Walking an antibody across the surface of a Halorhabdus SRPBCC protein

The target was an SRPBCC family protein from Halorhabdus, a genus of salt-loving archaea; the chain studied may be one domain of a longer protein. Its sequence was:

Target: MFTHEASICVGVPPGTGFAFLADPRNQVKITPGLVAVSATPPEDGFATRYQYELAGVTLSGQLTDSLRRPPTRLVRSLSGALDGTVRYRLTATGNGTRITCAMAIRVPRAVLNAVPTAVVETRVEQEVTATLSTLQSYLEH

The binder was an antibody Fv, made of a heavy and a light variable domain. Its starting sequence was:

Starting antibody, heavy then light: VH: QVQLQQPGAELVKPGASVRLSCKASGYKLTLDSAYWVRQRPGQGLQSIGGIVSLNDYTNFNERFKTKATLTVDKSSSIAYLQLNSLTSEDSAVYYCTRLSIDYSGSIDFYWGQGTLVTVSA VL: DIQMTQTTSSLSASLGDRVTISCRASQDIDNDLNWYQQKPDGTVKLLIYYASKLQSGVSSRFSGSGSGTDYSLTIKNLEQEDIATYFCQQFENPPYTFGGGTKLEIK

Folding the sequences together gives this model.
Amino acid sequence: MFTHEASICVGVPPGTGFAFLADPRNQVKITPGLVAVSATPPEDGFATRYQYELAGVTLSGQLTDSLRRPPTRLVRSLSGALDGTVRYRLTATGNGTRITCAMAIRVPRAVLNAVPTAVVETRVEQEVTATLSTLQSYLEH
Amino acid sequence: QVQLQQPGAELVKPGASVRLSCKASGYKLTLDSAYWVRQRPGQGLQSIGGIVSLNDYTNFNERFKTKATLTVDKSSSIAYLQLNSLTSEDSAVYYCTRLSIDYSGSIDFYWGQGTLVTVSA
Amino acid sequence: DIQMTQTTSSLSASLGDRVTISCRASQDIDNDLNWYQQKPDGTVKLLIYYASKLQSGVSSRFSGSGSGTDYSLTIKNLEQEDIATYFCQQFENPPYTFGGGTKLEIK
Repeated sequence: MFTHEASICVGVPPGTGFAFLADPRNQVKITPGLVAVSATPPEDGFATRYQYELAGVTLSGQLTDSLRRPPTRLVRSLSGALDGTVRYRLTATGNGTRITCAMAIRVPRAVLNAVPTAVVETRVEQEVTATLSTLQSYLEH
Repeated sequence: QVQLQQPGAELVKPGASVRLSCKASGYKLTLDSAYWVRQRPGQGLQSIGGIVSLNDYTNFNERFKTKATLTVDKSSSIAYLQLNSLTSEDSAVYYCTRLSIDYSGSIDFYWGQGTLVTVSA
Repeated sequence: DIQMTQTTSSLSASLGDRVTISCRASQDIDNDLNWYQQKPDGTVKLLIYYASKLQSGVSSRFSGSGSGTDYSLTIKNLEQEDIATYFCQQFENPPYTFGGGTKLEIK
């Protein structure tokens, strides 16, 4: 299990931040390794197929929103080639919102055969950091 | 479906170098890795090595460690295999490949169509 | 590097036959092994992954078995389209090396 959590402050209300994150197509825009999503939501949930690039491997699976609590909490569950969660918390501040992103994933053995564990650890840290910084850029511009 | 595009043929002189290209189509922007394989006429598949451009991680079959150089140009999404000091024994088809894992955990390599390298005087 | 050995370089059989192709690794590869078919035109197709799992769209006439260092591919009820060269490949450790191949001919 590879995990990382980070936070960033943005100059918009929590509802604006949540609305942006709620569309999984926006997740593609802010998350470097996420190559594509196919958005065909199921009737009893929100499910999207994903294509993700990790350590030189193309990984396919399904991304499902397992918790939507506007405007403060969003949890995305990953299944298929990856197994894990991406959790967002949005907390109002005096001048905007503090957004926390926590990623926790298990990767297939074939990925661990291809690269050292430290490469995967670094990539997960970079992914969370880049997601938050790019999210801030979209929300404030 | 991922497609790996390679030039069909290269004709080179002994002692020269050649740089073979591999471009992915159907991807969002980046070919950040490739695994290279060659096949000499009438012989089996030989793994040359692979490159993962994150941290510039490379691995080589010992037989090719001094013969080959692997690079990736992220801005153009092209992987390159450079072969040095060519001899007639390097005449072969050179394939680029990419590892993929699907929903079911199936592990496959996507294969380019290969580049025929002919080394002749 | 992990060495992969297919001791039988060519094999001749009749339509309807059952054949078994062997592959040996120089060390334990923990079932991290694929079987490929290469047709005479050069196209390469995955048949079996993780030593024994049949790839989607591949005939159930193909099966894989083995563990540790010793693996095999079995083809039953041979058909004309099975004329090809068959390769094993390990993906336990890079470089991902291949066996020398077994060329199957139908008499």

Residues are numbered straight along each chain, not by an antibody scheme. No binding outcome here was measured; each one, like every structure, came out of a model.

The antibody sat on a mixed surface. Its middle was a run of target strand, Val57 to Gln62, with Arg49 and Glu53 on strands close by. Target helix residues from Arg109 to Ala114 and from Val119 to Gln126 formed one side, and loops around Leu34, Ala55 and Pro116 filled in the rest. In the starting model, the third heavy-chain loop (CDR-H3) lay on the central strand: heavy Leu99 and Ile101 made backbone hydrogen bonds to it and packed on its greasy side chains, while heavy Arg98 paired with the target's Glu53. The light chain met the helix, where light Asp30 and Asp32 both faced the target's Arg109. Each candidate below was made from the working design, meaning the best one so far.

The first candidate carried heavy Lys28Leu, in CDR-H1. Lys28 had hydrogen-bonded through its side chain to the backbone of the target's Val28 and Leu34, and had packed on Val28 and Val35. Computed binding stayed about level, so the edit was not kept. Leu28 packed on the target's Val35 and Glu53, and heavy Tyr57 picked up contact with Val115. The likely reason is an even trade, with greasy contact standing in for lost hydrogen bonds.

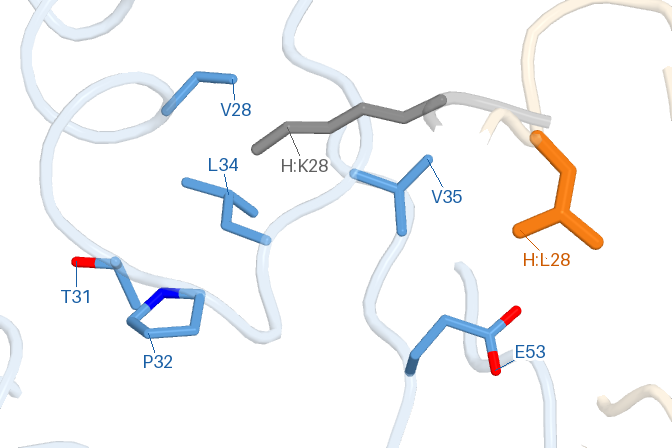
Heavy Lys28Leu beside the target's Val28, Leu34, Val35 and Glu53, with the old side chain gray, the new one orange and target residues blue. Dashes in these pictures mark polar contacts in a single prediction; the text counts only contacts that most of the models share.

Next came heavy Arg98Leu, near the start of CDR-H3. Arg98 had formed a salt bridge with the target's Glu53 and a hydrogen bond with Thr58. The change was computed to be strongly unfavorable, and the working design stood. The model found no placement for this candidate that could be trusted, so its new contacts cannot be read. Leucine has no charge to pair with Glu53, which probably accounts for much of the loss.

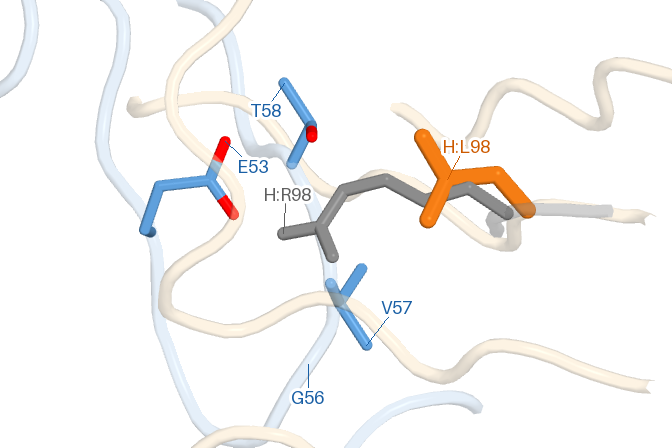
Heavy Arg98Leu, laid onto the earlier design's pose, near the target's Glu53, Gly56, Val57 and Thr58.

The following candidate moved to the light chain with Glu92Lys, in CDR-L3. Glu92 had only grazed the target's Asn113. Computed binding went up, and Lys92 joined the working design. Yet the lysine also did no more than graze Asn113. Elsewhere, heavy Tyr57 gained packing on the target's Val115 while heavy Val52 lost it. These contacts do not explain the gain.

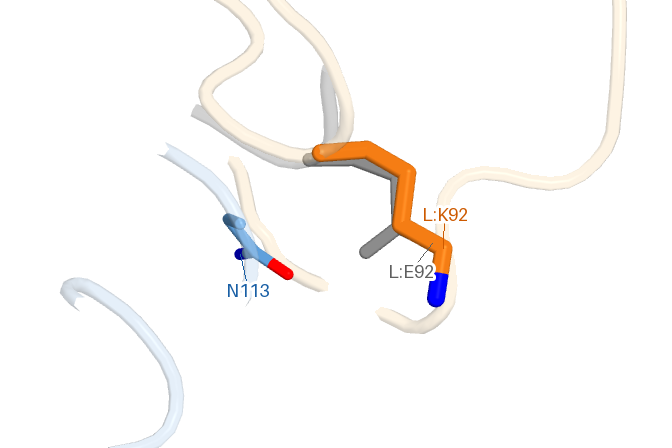
Light Glu92Lys beside the target's Asn113.

Heavy Ile101Phe then tested the middle of CDR-H3. Ile101 had packed on the target's Val57, Leu59, Ala81 and Pro108, and its backbone had paired with that of Thr58 and Ser60. The modelled interface deteriorated badly, and Ile101 stayed. Phe101 still packed on all four of those residues and added Val111, but the backbone hydrogen bonds were gone. Heavy Lys28 also lost its hydrogen bonds to the target's backbone, and heavy Leu54 exchanged contact with Arg123 for contact with Ala55. The larger ring probably fit poorly where isoleucine had sat, so that extra contact did not mean better predicted binding.

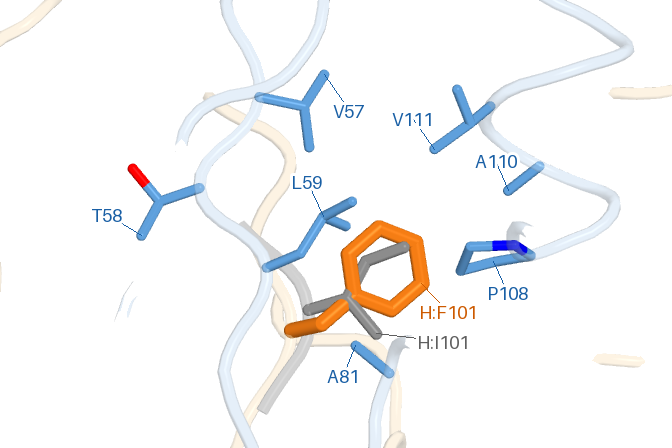
Heavy Ile101Phe among the target's Val57, Leu59, Ala81, Pro108 and Val111.

Three heavy-chain edits arrived together in the next candidate: Ser33Arg in CDR-H1, with Ile101Leu and Ile107Leu in CDR-H3. Ser33 had hydrogen-bonded to the backbone of the target's Gly56 and packed against it, Ile101 had held the central strand as before, and Ile107 had brushed Ala110. Computed binding went down sharply, and none of the three was kept. Again no trustworthy placement emerged, so there were no new contacts to compare. Arginine is much bulkier than serine and may have been hard to fit beside Gly56, but the three edits were never separated.

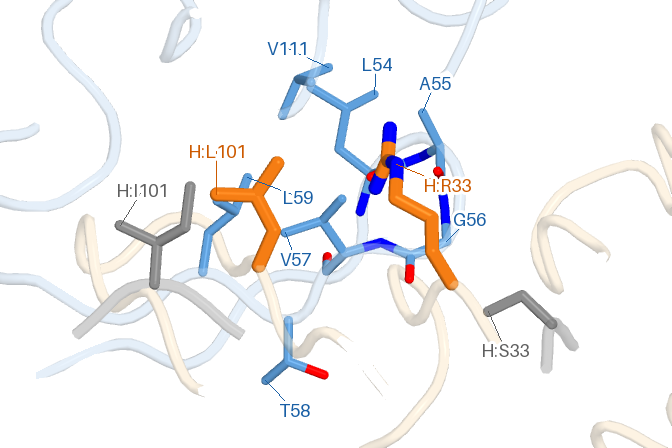
Heavy Ser33Arg and Ile101Leu, laid onto the earlier design's pose, near the target's Gly56, Val57, Thr58 and Leu59.

Heavy Tyr103Glu came next, further along CDR-H3. Tyr103 had packed on the target's Arg49, Ser60 and Gly61. The edit was computed to be favorable, and Glu103 was carried forward. It formed a salt bridge with Arg49, kept its packing on Gly61 and made a backbone hydrogen bond with Ser60, although heavy Lys28 lost its packing on Val35. The opposite charges of glutamate and arginine offer a likely reason.

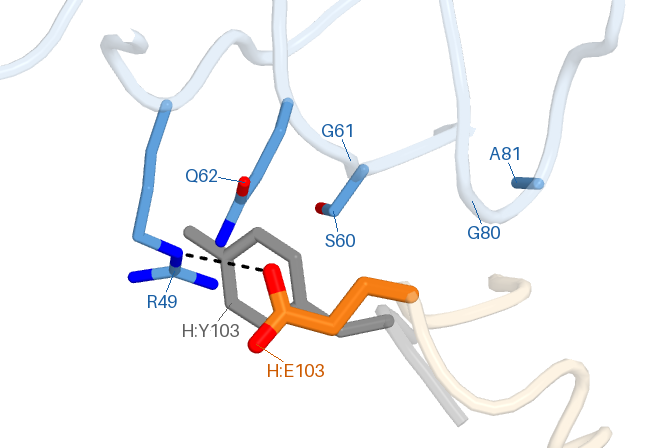
Heavy Tyr103Glu beside the target's Arg49, Ser60 and Gly61.

Light Asp30Thr returned to CDR-L1. Asp30 had made a salt bridge with the target's Arg109, and its backbone had hydrogen-bonded to the same residue. The computed result was close to a tie, so Asp30 remained. Thr30 merely skimmed Arg109. Light Asp32 also offered a negative charge to Arg109, which may be why losing this one cost so little.

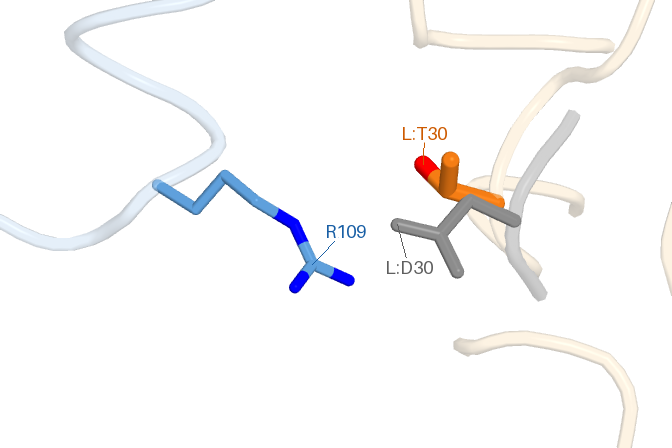
Light Asp30Thr beside the target's Arg109.

In the heavy chain, Leu99Phe changed a CDR-H3 residue that had packed on the target's Val57 and shared a backbone hydrogen bond with Thr58. The modelled interface deteriorated, and Leu99 was retained. Phe99 kept both of those contacts and added packing on Ala110. As the contacts were not lost, the larger side chain itself is the likelier problem, perhaps because it was crowded there.

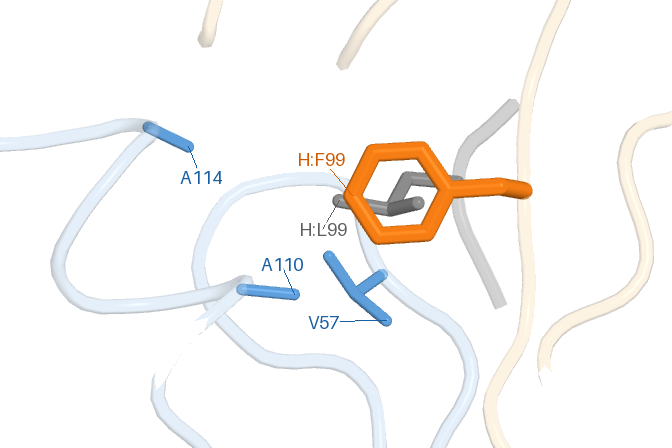
Heavy Leu99Phe beside the target's Val57, Ala110 and Ala114.

Heavy Tyr110Leu altered the far end of CDR-H3, where Tyr110 had lightly touched the target's Gln51 and Thr58. Computed binding hardly moved, and the tyrosine stayed. Leu110 made no lasting contact with the target, and heavy Tyr57 lost its packing on Pro116. Tyr110 had touched so little that there was probably little to lose.

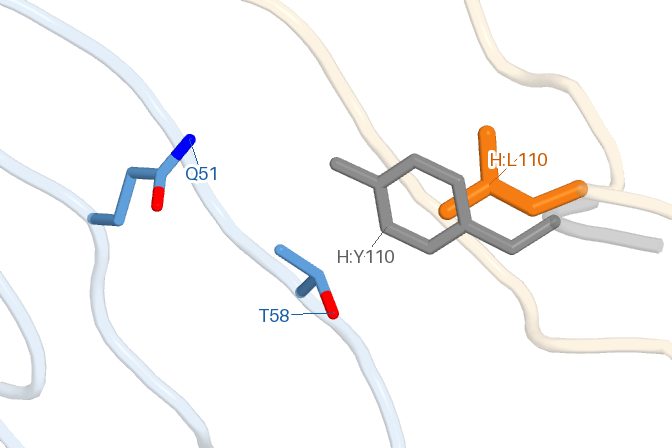
Heavy Tyr110Leu near the target's Gln51 and Thr58.

Heavy Leu99Ile revisited position 99, where leucine still packed on the target's Val57 and bonded through its backbone to Thr58. This candidate came out level with the working design and was not adopted. Ile99 reproduced both contacts. The two side chains are alike in size and greasiness, which fits the lack of change.

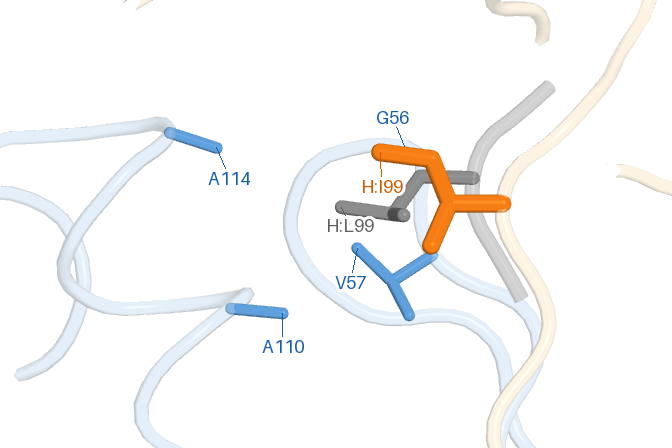
Heavy Leu99Ile near the target's Gly56, Val57, Ala110 and Ala114.

The next candidate combined heavy Ser33Gly with light Asp30Asn and light Asn93Ser. Ser33 had bonded to and packed on the target's Gly56, Asp30 had its salt bridge and backbone hydrogen bond with Arg109, and Asn93, in CDR-L3, had no lasting contact. Computed binding went up, and all three edits entered the working design. Gly33 now only grazed Gly56, Asn30 kept the backbone hydrogen bond but not the salt bridge, and Ser93 lightly touched Asn113. Nearby, the side chain of heavy Asp32 gained a hydrogen bond to the backbone of Gly56, and heavy Arg98 packed on that glycine. Removing the serine side chain may have made room for these neighbors, but the gain belongs to the set.

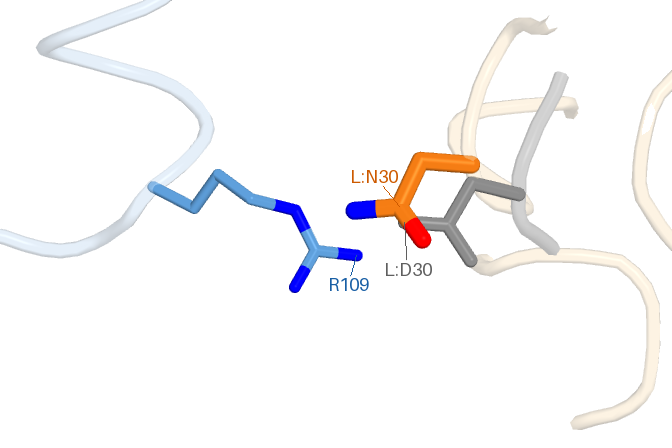
Light Asp30Asn beside the target's Arg109.

Another set of three followed: heavy Ile107Val, light Asn30Ser and light Pro94Val. Ile107 had brushed the target's Ala110, Asn30 had held Arg109 through its backbone, and Pro94, in CDR-L3, had packed on Ala114. The combination was computed to be favorable, and all three edits were kept. Val107 packed on Ala110, Val94 packed on Ala114 as the proline had, and Ser30 just reached Arg109 without the hydrogen bond. Heavy Tyr110 gained packing on Thr58. Small greasy side chains suit the two alanines, a plausible reason, though no single edit can be credited.

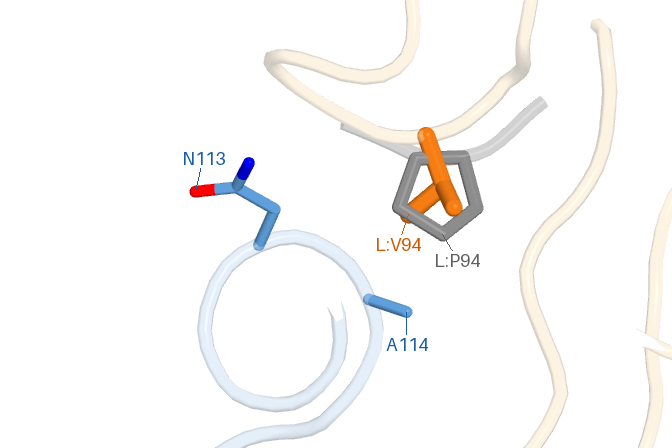
Light Pro94Val near the target's Asn113 and Ala114.

Three charged positions changed at once in the next candidate: heavy Asp32Asn, heavy Glu103Arg and light Asp32Asn. Heavy Asp32 had hydrogen-bonded to the backbone of the target's Ala55 and Gly56 despite lying near the like-charged Glu53. Heavy Glu103 had its salt bridge with Arg49 and packed on Gly61, and light Asp32 had a salt bridge with Arg109 and a hydrogen bond with Asn113. The modelled interface deteriorated, and all three edits were dropped. Heavy Asn32 lost lasting contact with the target. Arg103 packed on Arg49, Gly61 and Gln62 and bonded through its backbone to Ser60, but put like charge near Arg49. Light Asn32 hydrogen-bonded to Arg109 and Asn113 without the salt bridge. Heavy Leu54 and Tyr110 also lost packing on Thr122 and Thr58. Two lost charge pairs probably contributed, but the shares cannot be divided.

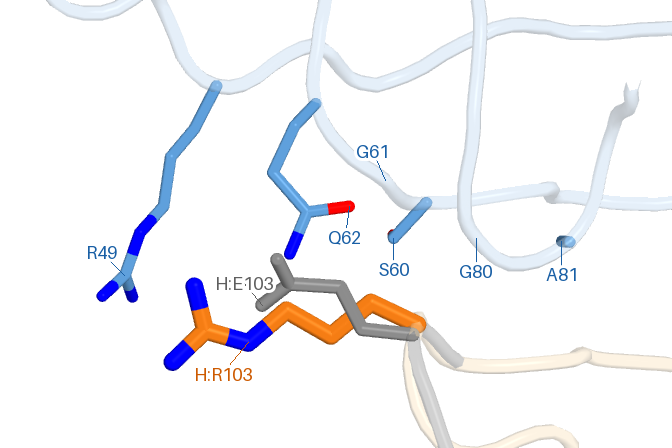
Heavy Glu103Arg beside the target's Arg49, Ser60, Gly61 and Gln62.

Light Tyr96Leu changed a CDR-L3 residue that had barely reached the target's Ala114. It was computed to be neither favorable nor unfavorable to any clear degree, and Tyr96 stayed. Leu96 had no lasting contact with the target. So slight a contact was probably worth little.

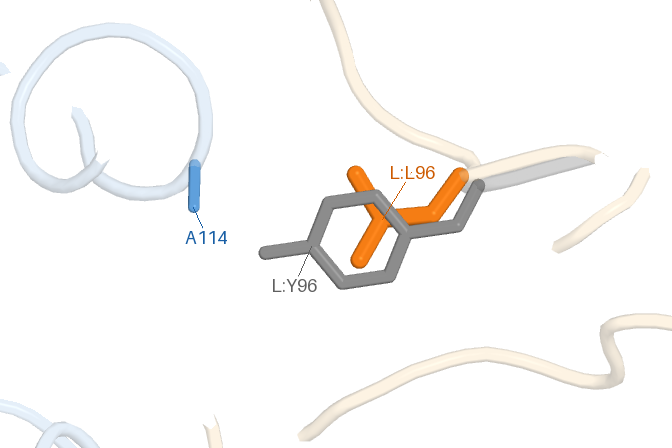
Light Tyr96Leu near the target's Ala114.

Heavy Arg98Lys returned to the partner of the target's Glu53. By now Arg98 also hydrogen-bonded to the backbone of Gly56 and Val57, packed on both, and hydrogen-bonded to Thr58. Computed binding was essentially unchanged, and arginine was retained. Lys98 kept the salt bridge with Glu53 and the hydrogen bond to the backbone of Gly56, but not the other contacts. Keeping the positive charge probably preserved most of what mattered, in line with the heavy loss predicted for leucine.

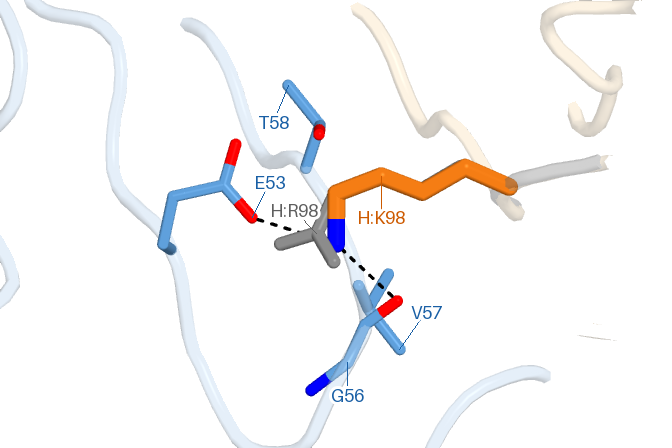
Heavy Arg98Lys beside the target's Glu53, Gly56, Val57 and Thr58.

The last candidate joined three heavy-chain edits: Leu31Ile and Gly33Ser in CDR-H1, and Tyr57Ala in CDR-H2. Leu31 had no lasting contact, Gly33 grazed the target's Gly56, and Tyr57 packed on Pro116 and Val119. Computed binding went down, and the edits were not kept. Ile31 still had no lasting contact, Ser33 grazed Ala55 and Gly56, and Ala57 touched nothing steadily. Heavy Asp32 lost its hydrogen bond to the backbone of Ala55, and heavy Val52 lost its packing there. Loss of the broad aromatic side chain at 57 is a likely contributor, but it was not tested alone.

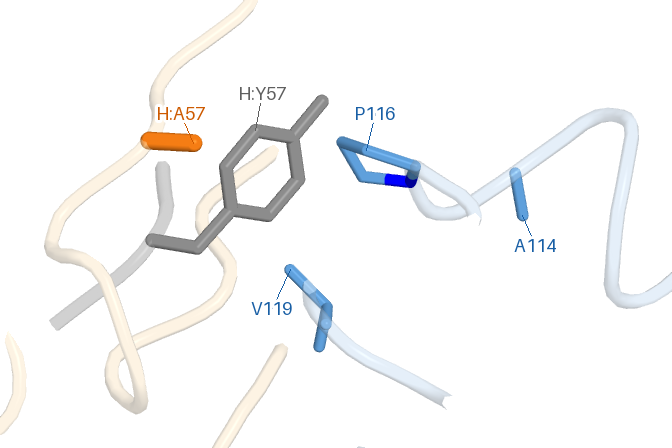
Heavy Tyr57Ala near the target's Ala114, Pro116 and Val119.

The overall best was therefore the working design that entered that last comparison. It carried heavy Ser33Gly, Tyr103Glu and Ile107Val, and light Asp30Ser, Glu92Lys, Asn93Ser and Pro94Val. Its computed binding was far better than the starting antibody's, and the model placed it with confidence.

Final antibody, heavy then light: VH: QVQLQQPGAELVKPGASVRLSCKASGYKLTLDGAYWVRQRPGQGLQSIGGIVSLNDYTNFNERFKTKATLTVDKSSSIAYLQLNSLTSEDSAVYYCTRLSIDESGSVDFYWGQGTLVTVSA VL: DIQMTQTTSSLSASLGDRVTISCRASQDISNDLNWYQQKPDGTVKLLIYYASKLQSGVSSRFSGSGSGTDYSLTIKNLEQEDIATYFCQQFKSVPYTFGGGTKLEIK

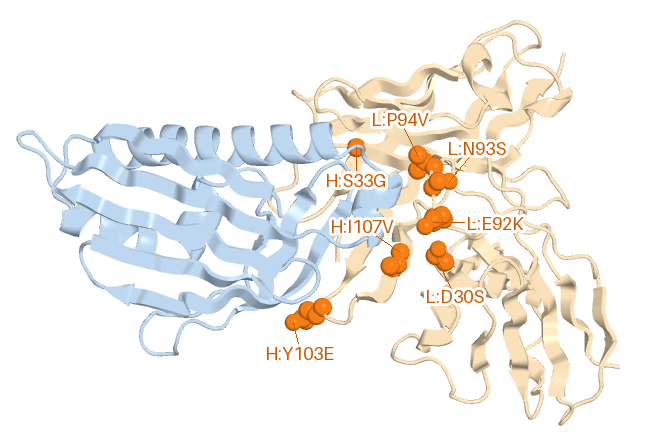
The whole final complex, with the target pale blue, the binder pale orange, and the side chains that differ from the start shown as orange spheres.

Taken together, the predictions favored a binder whose CDR-H3 covers the target's central strand. Heavy position 98 wanted a positive charge facing Glu53: arginine and lysine came out level, and leucine was far worse. Positions 99 and 101 favored branched, greasy side chains of moderate size; leucine and isoleucine were equal at 99, while phenylalanine hurt at both. Leucine at 101 appeared only within a failed set, so it remains unsettled. Position 103 favored a negative charge toward Arg49, and arginine there belonged to a losing set.

Around that core the lessons were softer. Glycine at heavy 33, and valine at heavy 107 and light 94, came with gains, but always in company. An aromatic side chain at heavy 57 and aspartates at heavy 32 and light 32 look worth keeping, though they too were changed only in groups. Lysine at light 92 helped for reasons the contacts do not show. Heavy 28, heavy 110, light 30 and light 96 tolerated the single changes tried. The predictions thus advised against removing the charge facing Glu53 and against aromatic bulk at 99 or 101, and, less surely, against placing positive charge beside Arg49.